Designing a small helical binder for allene oxide cyclase

The target is an allene oxide cyclase from an Actinomycetes bacterium; the sequence used may be one domain of the protein. The binding site lies across several beta strands and their neighboring loops, where nonpolar side chains and threonines are bordered by charged residues.

Target sequence: MRKTLLAVTAGLGLGLIGGSATLGSTELTKPGTIRLTTRGLAEQFVDRAGPGRGAGDMIVIRELLYNKAITRKAIGHAELVCTYTGEFSRQCNGTFSLPRGKIVVAGALVYRQFYVLAVVGGTGLYDNVRGSLTVTLLERSPRRDLVFFRLIV

The binder is a 71-residue miniprotein that meets this site with its second and third helices.

Starting binder sequence: MVEINEDDDDDDDDEEERIKKAELIQKAFMRLRDKGSNNPENQRLLFEAQDAMMNGDTEEFKRLMKELESR

Backbone model:
């Protein structure tokens, strides 16, 4: 059953193969890449679990997105919500809103200096995307990060 | 021209240099994760390289990146 391609929506000759991208290809496509920098707009800690950071606490993060140095015009924004699962560990969900669509990310992180989240979907240009988000700290105050998406459809 | 000292070339060059260093750190991070070599010692080296980058300590940054590449 699964060795046989039952997907009839698979397109050939399209750049990513198939109209529904996820089922039309027996050939791996090269990942698309997007590099951004960010500037933190707000981080709102929601204390739900008593003193200090601990399981059940939440943090809401909002950022501006740039395709170059943050002294240029912002091209989008991101919102992430994380629920702490321990003193440092947290489970996050987020959306990166860009001019041509949205990229949705999810996963756990521990160190804000370096982390990876899964790309679990998107909209618009990024419909049906998968892949990874890698985040690396550029500057602590104001908060700036380097963001790297590797996207596969 | 609304502001006094915005978008000058020196600020852009410093930002681009920092971004290039961060890209190198990020590549090292991804390589170590892909190899399953994300042990605490390698994480410490990544943090130190990041600190060297943010402090403008170019010689320490180069040393740490060379060490990371051998890992």

All structures and binding effects here are computed, and none has been tested by experiment. Each step mutates the working design, the best binder so far, and is compared with it. Mutations always refer to the binder.

1. Binder Glu15, on the second helix, packs against the target's Ala69 and forms a salt bridge with its Arg144. Does E15Q give the target a stronger predicted partner? No, an equivalent one, and the working design stays. Glutamine only grazes target Thr37 and Arg144, while binder Arg18 no longer sits near the like charge of Arg144. The salt bridge may be worth little, or its loss may be offset by reduced repulsion.

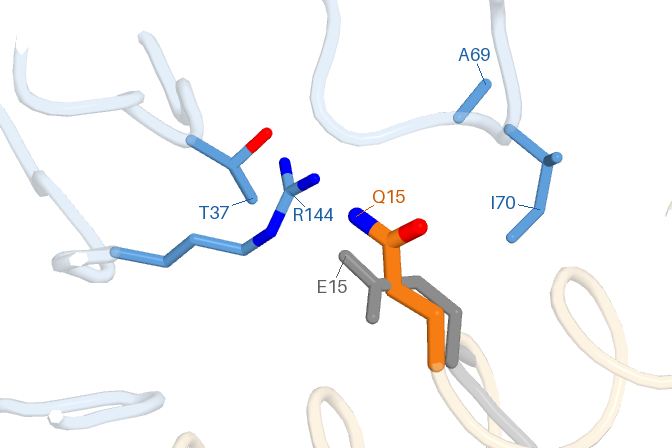
E15Q near target Thr37, Ala69 and Arg144, with the old side chain in gray, the new one in orange and target residues in blue. The close-ups each come from a single predicted structure, whose polar contacts are dashed; only those that persist from model to model count as bonds in the text.

2. One turn along, binder Ile19 rests on the target's Thr37 and Leu138. Could I19S cost the binder some grip? Yes, the predicted grip loosens, and Ile19 stays. Serine makes only glancing contact with target Leu138 and Leu146. It is probably too small and polar to cover the surface that isoleucine buries.

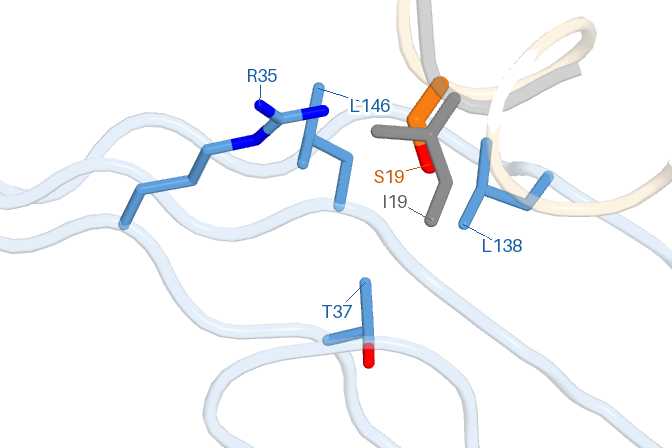
I19S with target Thr37, Leu138 and Leu146.

3. On the third helix, binder Leu46 lies against the target's Phe114. What does L46D do to the interaction? It loosens it greatly in the prediction and is discarded. The model can no longer place the binder with confidence. A likely reason is that a carboxylate is costly to bury against an aromatic ring, where leucine supplies a matching nonpolar surface.

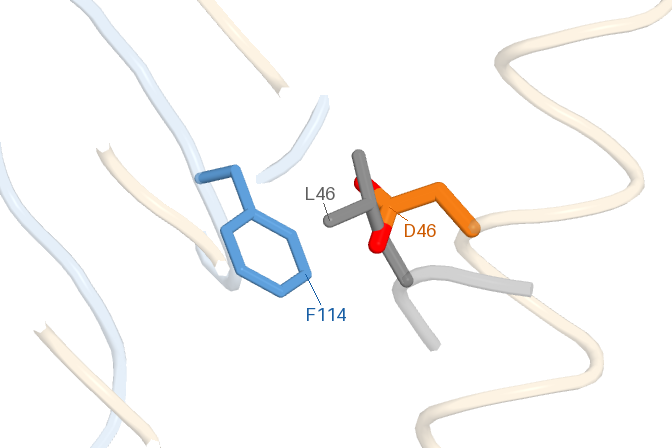
L46D overlaid on the earlier pose, beside target Phe114.

4. Binder Glu15 contacts target Ala69 and Arg144, and binder Phe29 covers target Phe114, Val116 and Thr134. Do E15W and F29V together enhance affinity, reduce it or leave it alone? They are predicted to be neutral and are not kept. Tryptophan packs on target Leu138 and Arg144, while valine retains Phe114 and Thr134 but loses Val116. The binder shifts, making some backbone hydrogen bonds and breaking another, so gains and losses may cancel.

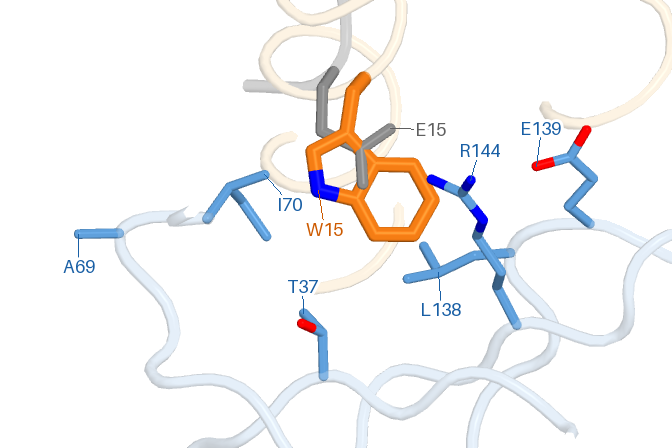
E15W among target Ala69, Leu138, Glu139 and Arg144.

5. Binder Phe29 sits on the target's Phe114 patch, Gln50 hydrogen-bonds to the backbone of target Gln113 and Leu137, and Met54 lies along target Leu137 through Arg140. Do F29K, Q50N and M54A make a stronger partner? No, the model gives a weaker one, and the working design stands. Lys29 touches only target Phe114, while Asn50 and Ala54 touch only Leu137. Reduced nonpolar packing is a plausible cause, though this step cannot assign it to one mutation.

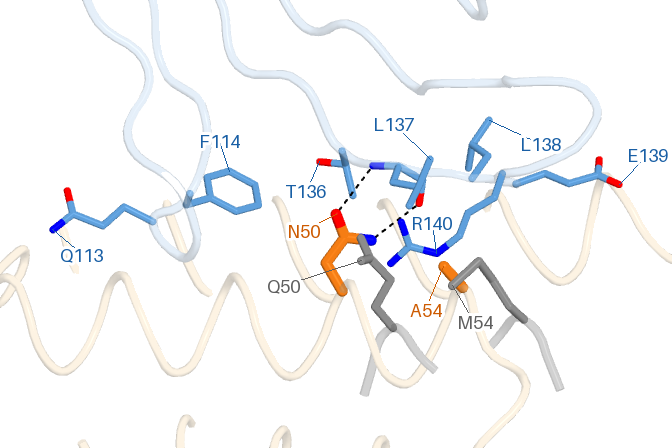
Q50N and M54A with target Gln113, Phe114 and Leu137 through Arg140.

6. Besides its backbone hydrogen bonds, binder Gln50 packs on target Gln113, Phe114 and Leu137. Could Q50N alone cost some grip? No, the predicted grip tightens, and this becomes the working design. Asparagine keeps the bond to the target's Leu137 backbone and the packing on Phe114. The shorter amide may fit more comfortably, although the contacts do not explain the gain. The loss in step 5 therefore probably involves F29K, M54A or both.

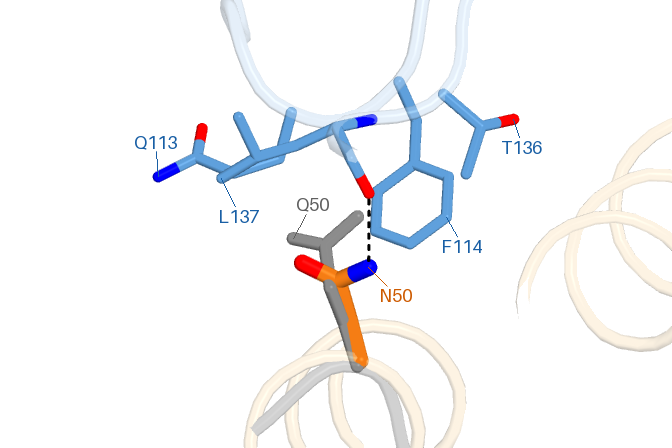
Q50N with target Gln113, Phe114, Thr136 and Leu137.

7. Binder Glu15 pairs with target Arg144, and Ile19 packs on target Thr37 and Leu138. Binder Gln26 hydrogen-bonds to the target's Thr136 and to the backbone of its Thr134 and Leu146. What do E15V, I19L and Q26N do to the interaction? They loosen it in the model and are dropped. The pose shifts, with Val15 meeting target Ile70 and Leu19 keeping only Leu138. Asn26 bonds to target Thr134 and packs on Phe148. It may be too short to span the strands as glutamine does, but the other mutations could share the blame.

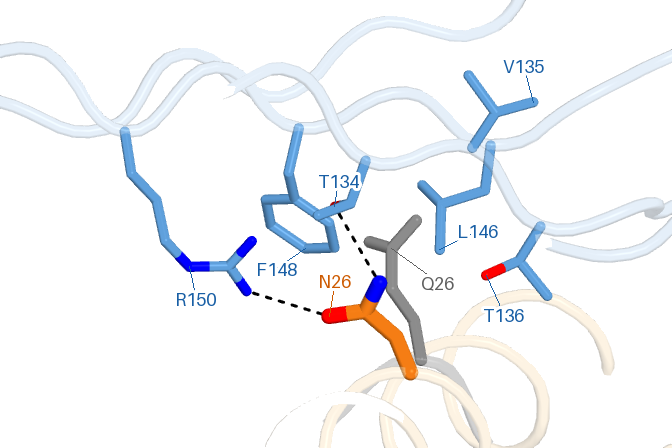
Q26N with target Thr134, Thr136, Leu146 and Phe148.

8. Binder Ile19 touches target Thr37 and Leu138, Ala22 and Glu23 both touch target Leu146, and Glu23 forms a salt bridge with target Arg35. How do I19V, A22I and E23R together affect affinity? They are predicted to reduce it sharply and are not kept. No reliable binding arrangement emerges. Arginine would face a like charge, isoleucine might crowd position 22, and valine might underfill position 19, but these effects cannot be separated.

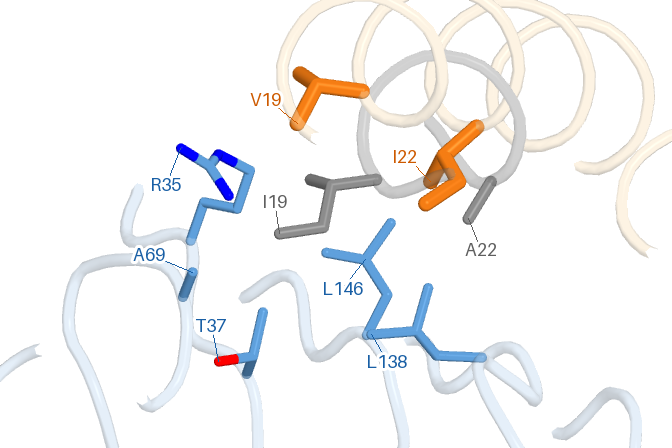
I19V and A22I overlaid on the earlier pose, near target Thr37, Leu138 and Leu146.

9. Binder Met30 packs on target Thr134 and Phe148, while Met54 runs along target Leu137 through Arg140. Do M30I and M54L give the target a stronger partner? Yes, a stronger one by prediction, and both enter the working design. Ile30 keeps the same neighbors, Leu54 keeps all but target Leu138, and binder Asn50 now packs on target Gln113. Branched side chains are less flexible than methionine and may give up less freedom on binding. Either mutation, or both, could be responsible.

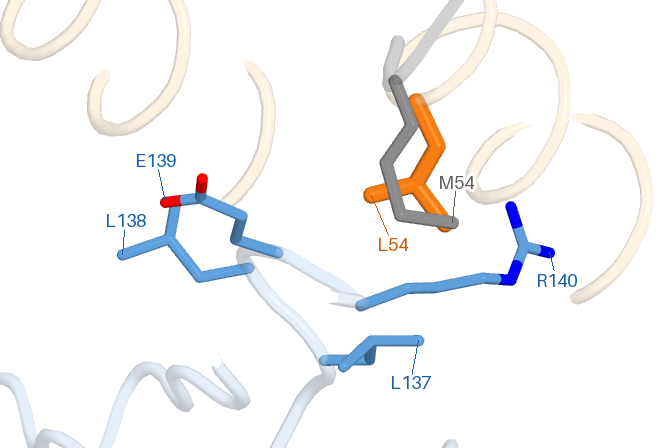
M54L with target Leu137, Leu138, Glu139 and Arg140.

10. Binder Glu3, on the first helix, has no lasting target contact. Glu15 pairs with target Arg144, and Phe47 packs on target Tyr111, Gln113 and Phe114. Could E3L, E15I and F47W cost some grip? Yes, the predicted grip loosens greatly, and all are discarded. Leu3 stays clear, Ile15 meets target Leu138, and Trp47 loses target Phe114. Binder Ile30, Arg33 and Asn50 also lose contacts. Since position 15 tolerates other replacements, the bulky tryptophan is a reasonable suspect, though it is not tested alone.

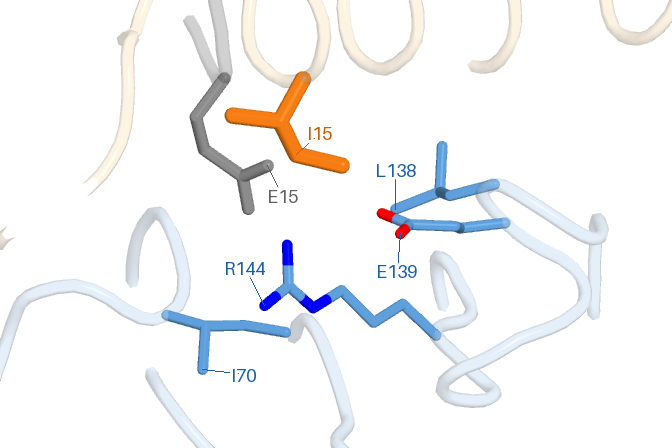
E15I with target Ile70, Leu138, Glu139 and Arg144.

11. Binder Glu6 just brushes the target's Arg72, and Asp34, on the second helix, forms a salt bridge with target Arg150. What do E6F and D34E do to the interaction? Nothing notable; the modeled interaction holds, and the working design is unchanged. Phe6 makes no lasting contact and Glu34 keeps the salt bridge, which suggests that either acidic side chain can serve there.

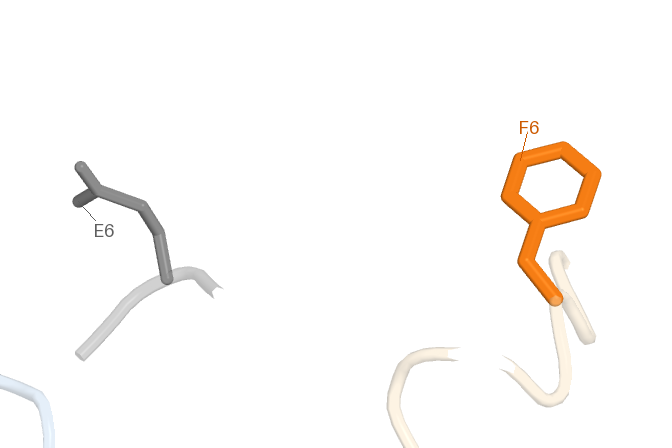
E6F with the old binder overlaid on the new pose and no target residue close enough to draw.

12. Binder Glu23 packs on target Leu146 and here pairs with target Lys68, while binder Leu46 rests on target Phe114. Are E23P and L46V affinity-enhancing, reducing or neutral? The pair is predicted to be strongly reducing and is rejected. The binder finds no dependable pose. Proline removes the charge and tends to disrupt a helix, while valine has less reach than leucine and suits helices less well. Either could account for the loss.

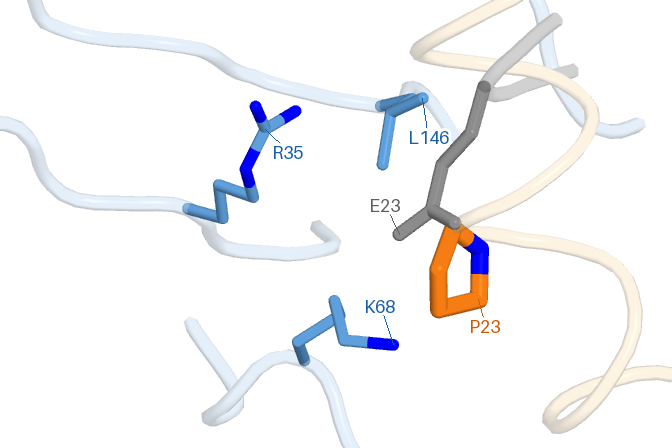
E23P overlaid on the earlier pose, with target Arg35, Lys68 and Leu146.

13. Binder Val2 makes no lasting contact, and Ala22 only skims target Thr136, Leu138 and Leu146. Binder Asp51 hydrogen-bonds to target Gln113 and forms a salt bridge with Arg140. Do V2H, A22T and D51N make a stronger partner? Yes, the model gives a stronger one, and all three join the working design. His2 stays clear, while Thr22 packs against the residues that alanine skimmed. Asn51 hydrogen-bonds to target Gln113 and Arg140, and binder Asn55 also bonds to Arg140. Better filling and the new polar network may both help, but neither is isolated.

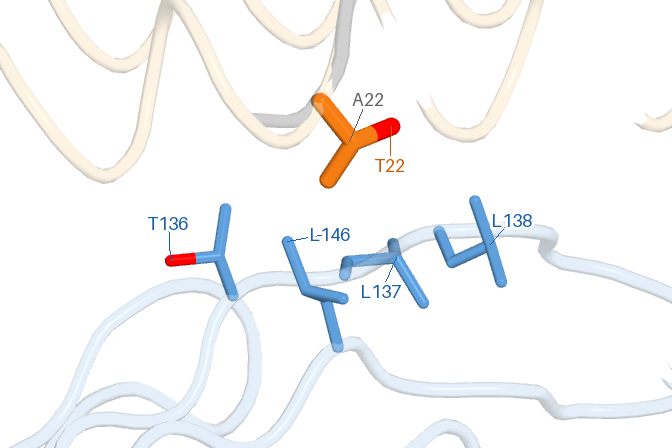
A22T with target Thr136, Leu138 and Leu146.

14. Binder Phe47 lies against the target's Tyr111, Gln113 and Phe114. Could F47Y cost some grip? No, the predicted grip stays as before, and Phe47 is retained. Tyrosine loses target Tyr111 but keeps Gln113 and Phe114. The shared ring probably does the useful packing, with no evident benefit from the hydroxyl.

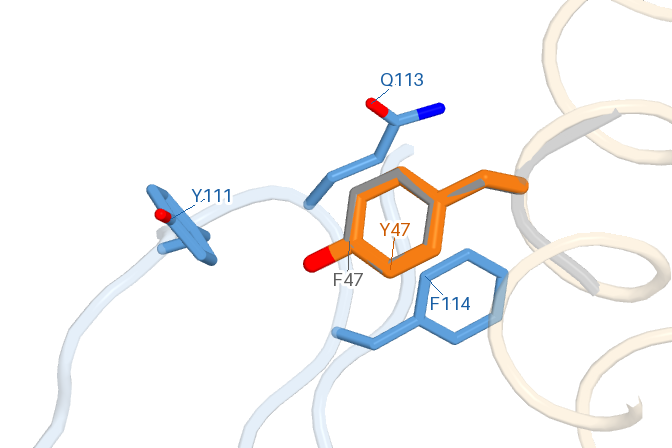
F47Y with target Tyr111, Gln113 and Phe114.

15. Binder Glu6 and Gln43 have no lasting target contacts, whereas Phe47 sits on target Tyr111, Gln113 and Phe114. What do E6F, Q43E and F47Y do to the interaction? It holds in the model, and the working design stays. Phe6 and Glu43 remain off the interface and Tyr47 packs as in step 14, so the added mutations seem to matter little.

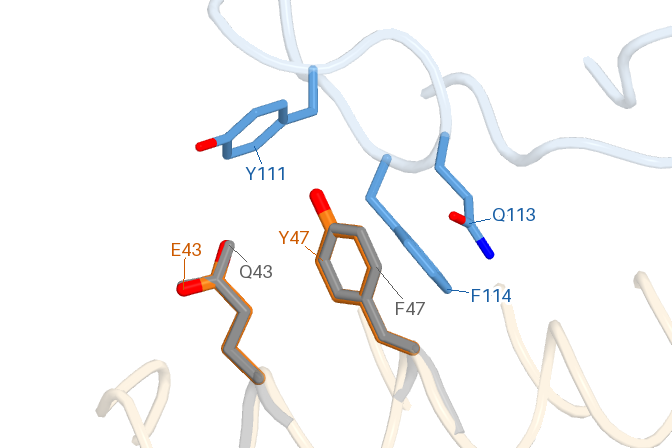
F47Y and Q43E with target Tyr111, Gln113 and Phe114.

16. Binder Asp34 pairs with target Arg150, and Leu46 packs on target Phe114. Do D34Y and L46K raise affinity, lower it or leave it alone? They are predicted to lower it greatly and are dropped. The binder's placement becomes uncertain. Tyrosine cannot form the salt bridge, and lysine puts a charge in a nonpolar contact. Step 3 makes position 46 the likelier culprit, without clearing position 34.

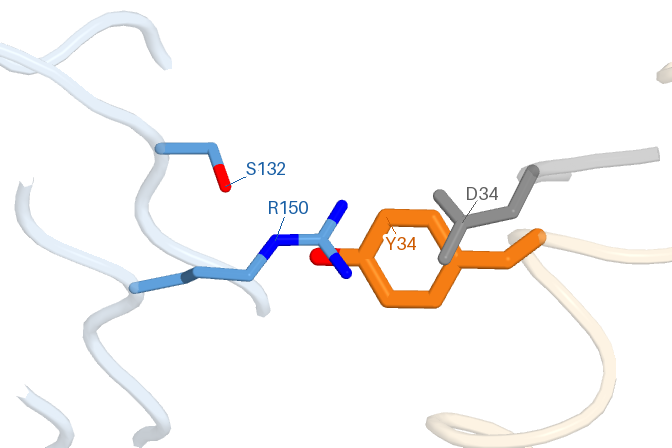
D34Y overlaid on the earlier pose, near target Ser132 and Arg150.

17. Met1, at the binder's very tip, has no lasting contact with the target. Does M1E make a stronger partner? No, the prediction is an equivalent one, and Met1 stays. Glutamate also remains off the interface, where its charge presumably has little to act on.

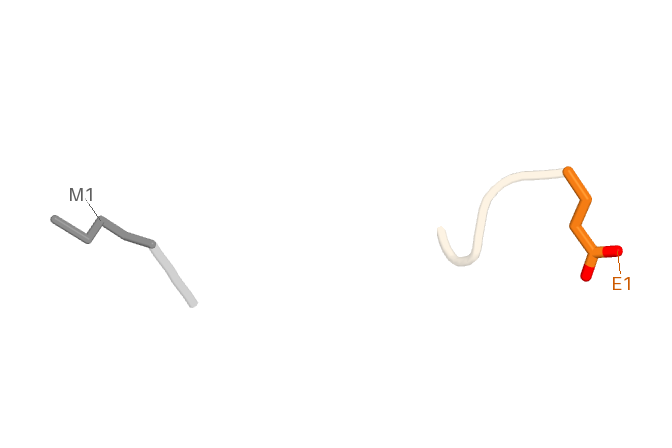
M1E with the old binder overlaid on the new pose and no target residue close enough to draw.

18. Binder Glu6 likewise has no steady partner on the target. Could E6F alone cost some grip? No, the modeled grip is unchanged, and the mutation is not kept. As in steps 11 and 15, the ring finds no lasting contact, so its nonpolar surface appears to add nothing.

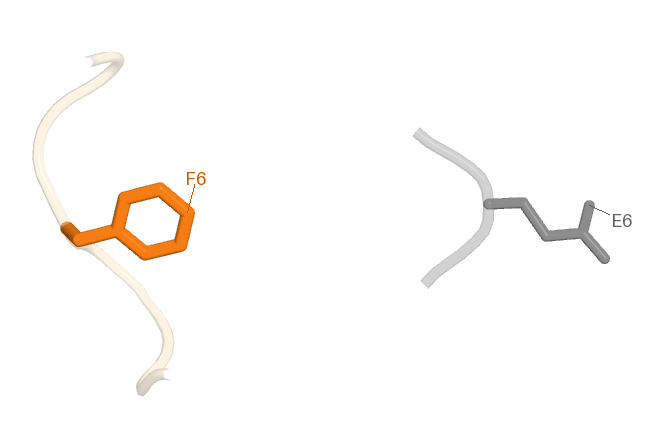
E6F with the old binder overlaid on the new pose and no target residue within drawing range.

The best design is the one from step 13, carrying V2H, A22T, M30I, Q50N, D51N and M54L. It is predicted to bind far better than the starting binder, and its interface is modeled with confidence.

Final binder sequence: MHEINEDDDDDDDDEEERIKKTELIQKAFIRLRDKGSNNPENQRLLFEANNAMLNGDTEEFKRLMKELESR

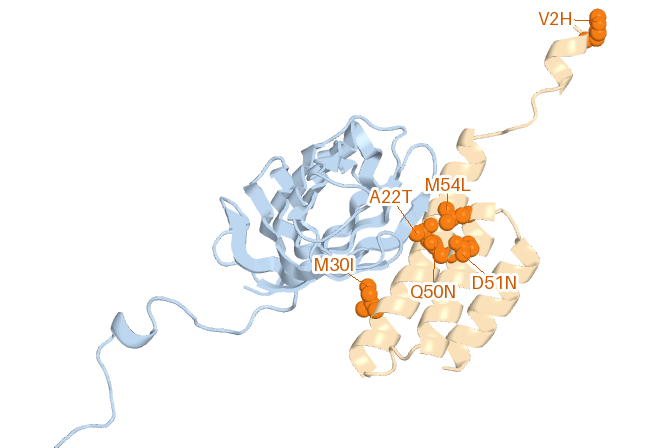
The whole final complex, with the target in pale blue, the binder in pale orange and side chains that differ from the start as orange spheres.

For this target, the predictions favor nonpolar cover along the strands. Binder Leu46 and Ile19 have the clearest support, packing on target Phe114 and Leu138 respectively. Phenylalanine or tyrosine at binder position 47 and Phe29 complete the cluster around target Phe114. Binder Thr22, Ile30 and Leu54 fill the neighboring surfaces, though each arrives with other mutations.

Among the binder's polar residues, the predictions favor the short amide of Asn50 at the target's Leu137 backbone, and the best design keeps the longer Gln26 bridging the strands. It also places Asn51 by target Arg140, an acid at position 23 by Lys68 and Arg35, and an acid at position 34 by Arg150. Binder position 15 tolerates some variety, and the mutations near the N-terminus show no benefit of their own.

The models argue against a charge at binder position 46 or a small polar residue at 19. On the weaker evidence of combined mutations, they also disfavor arginine or proline at 23, asparagine at 26, lysine at 29, tryptophan at 47 and alanine at 54.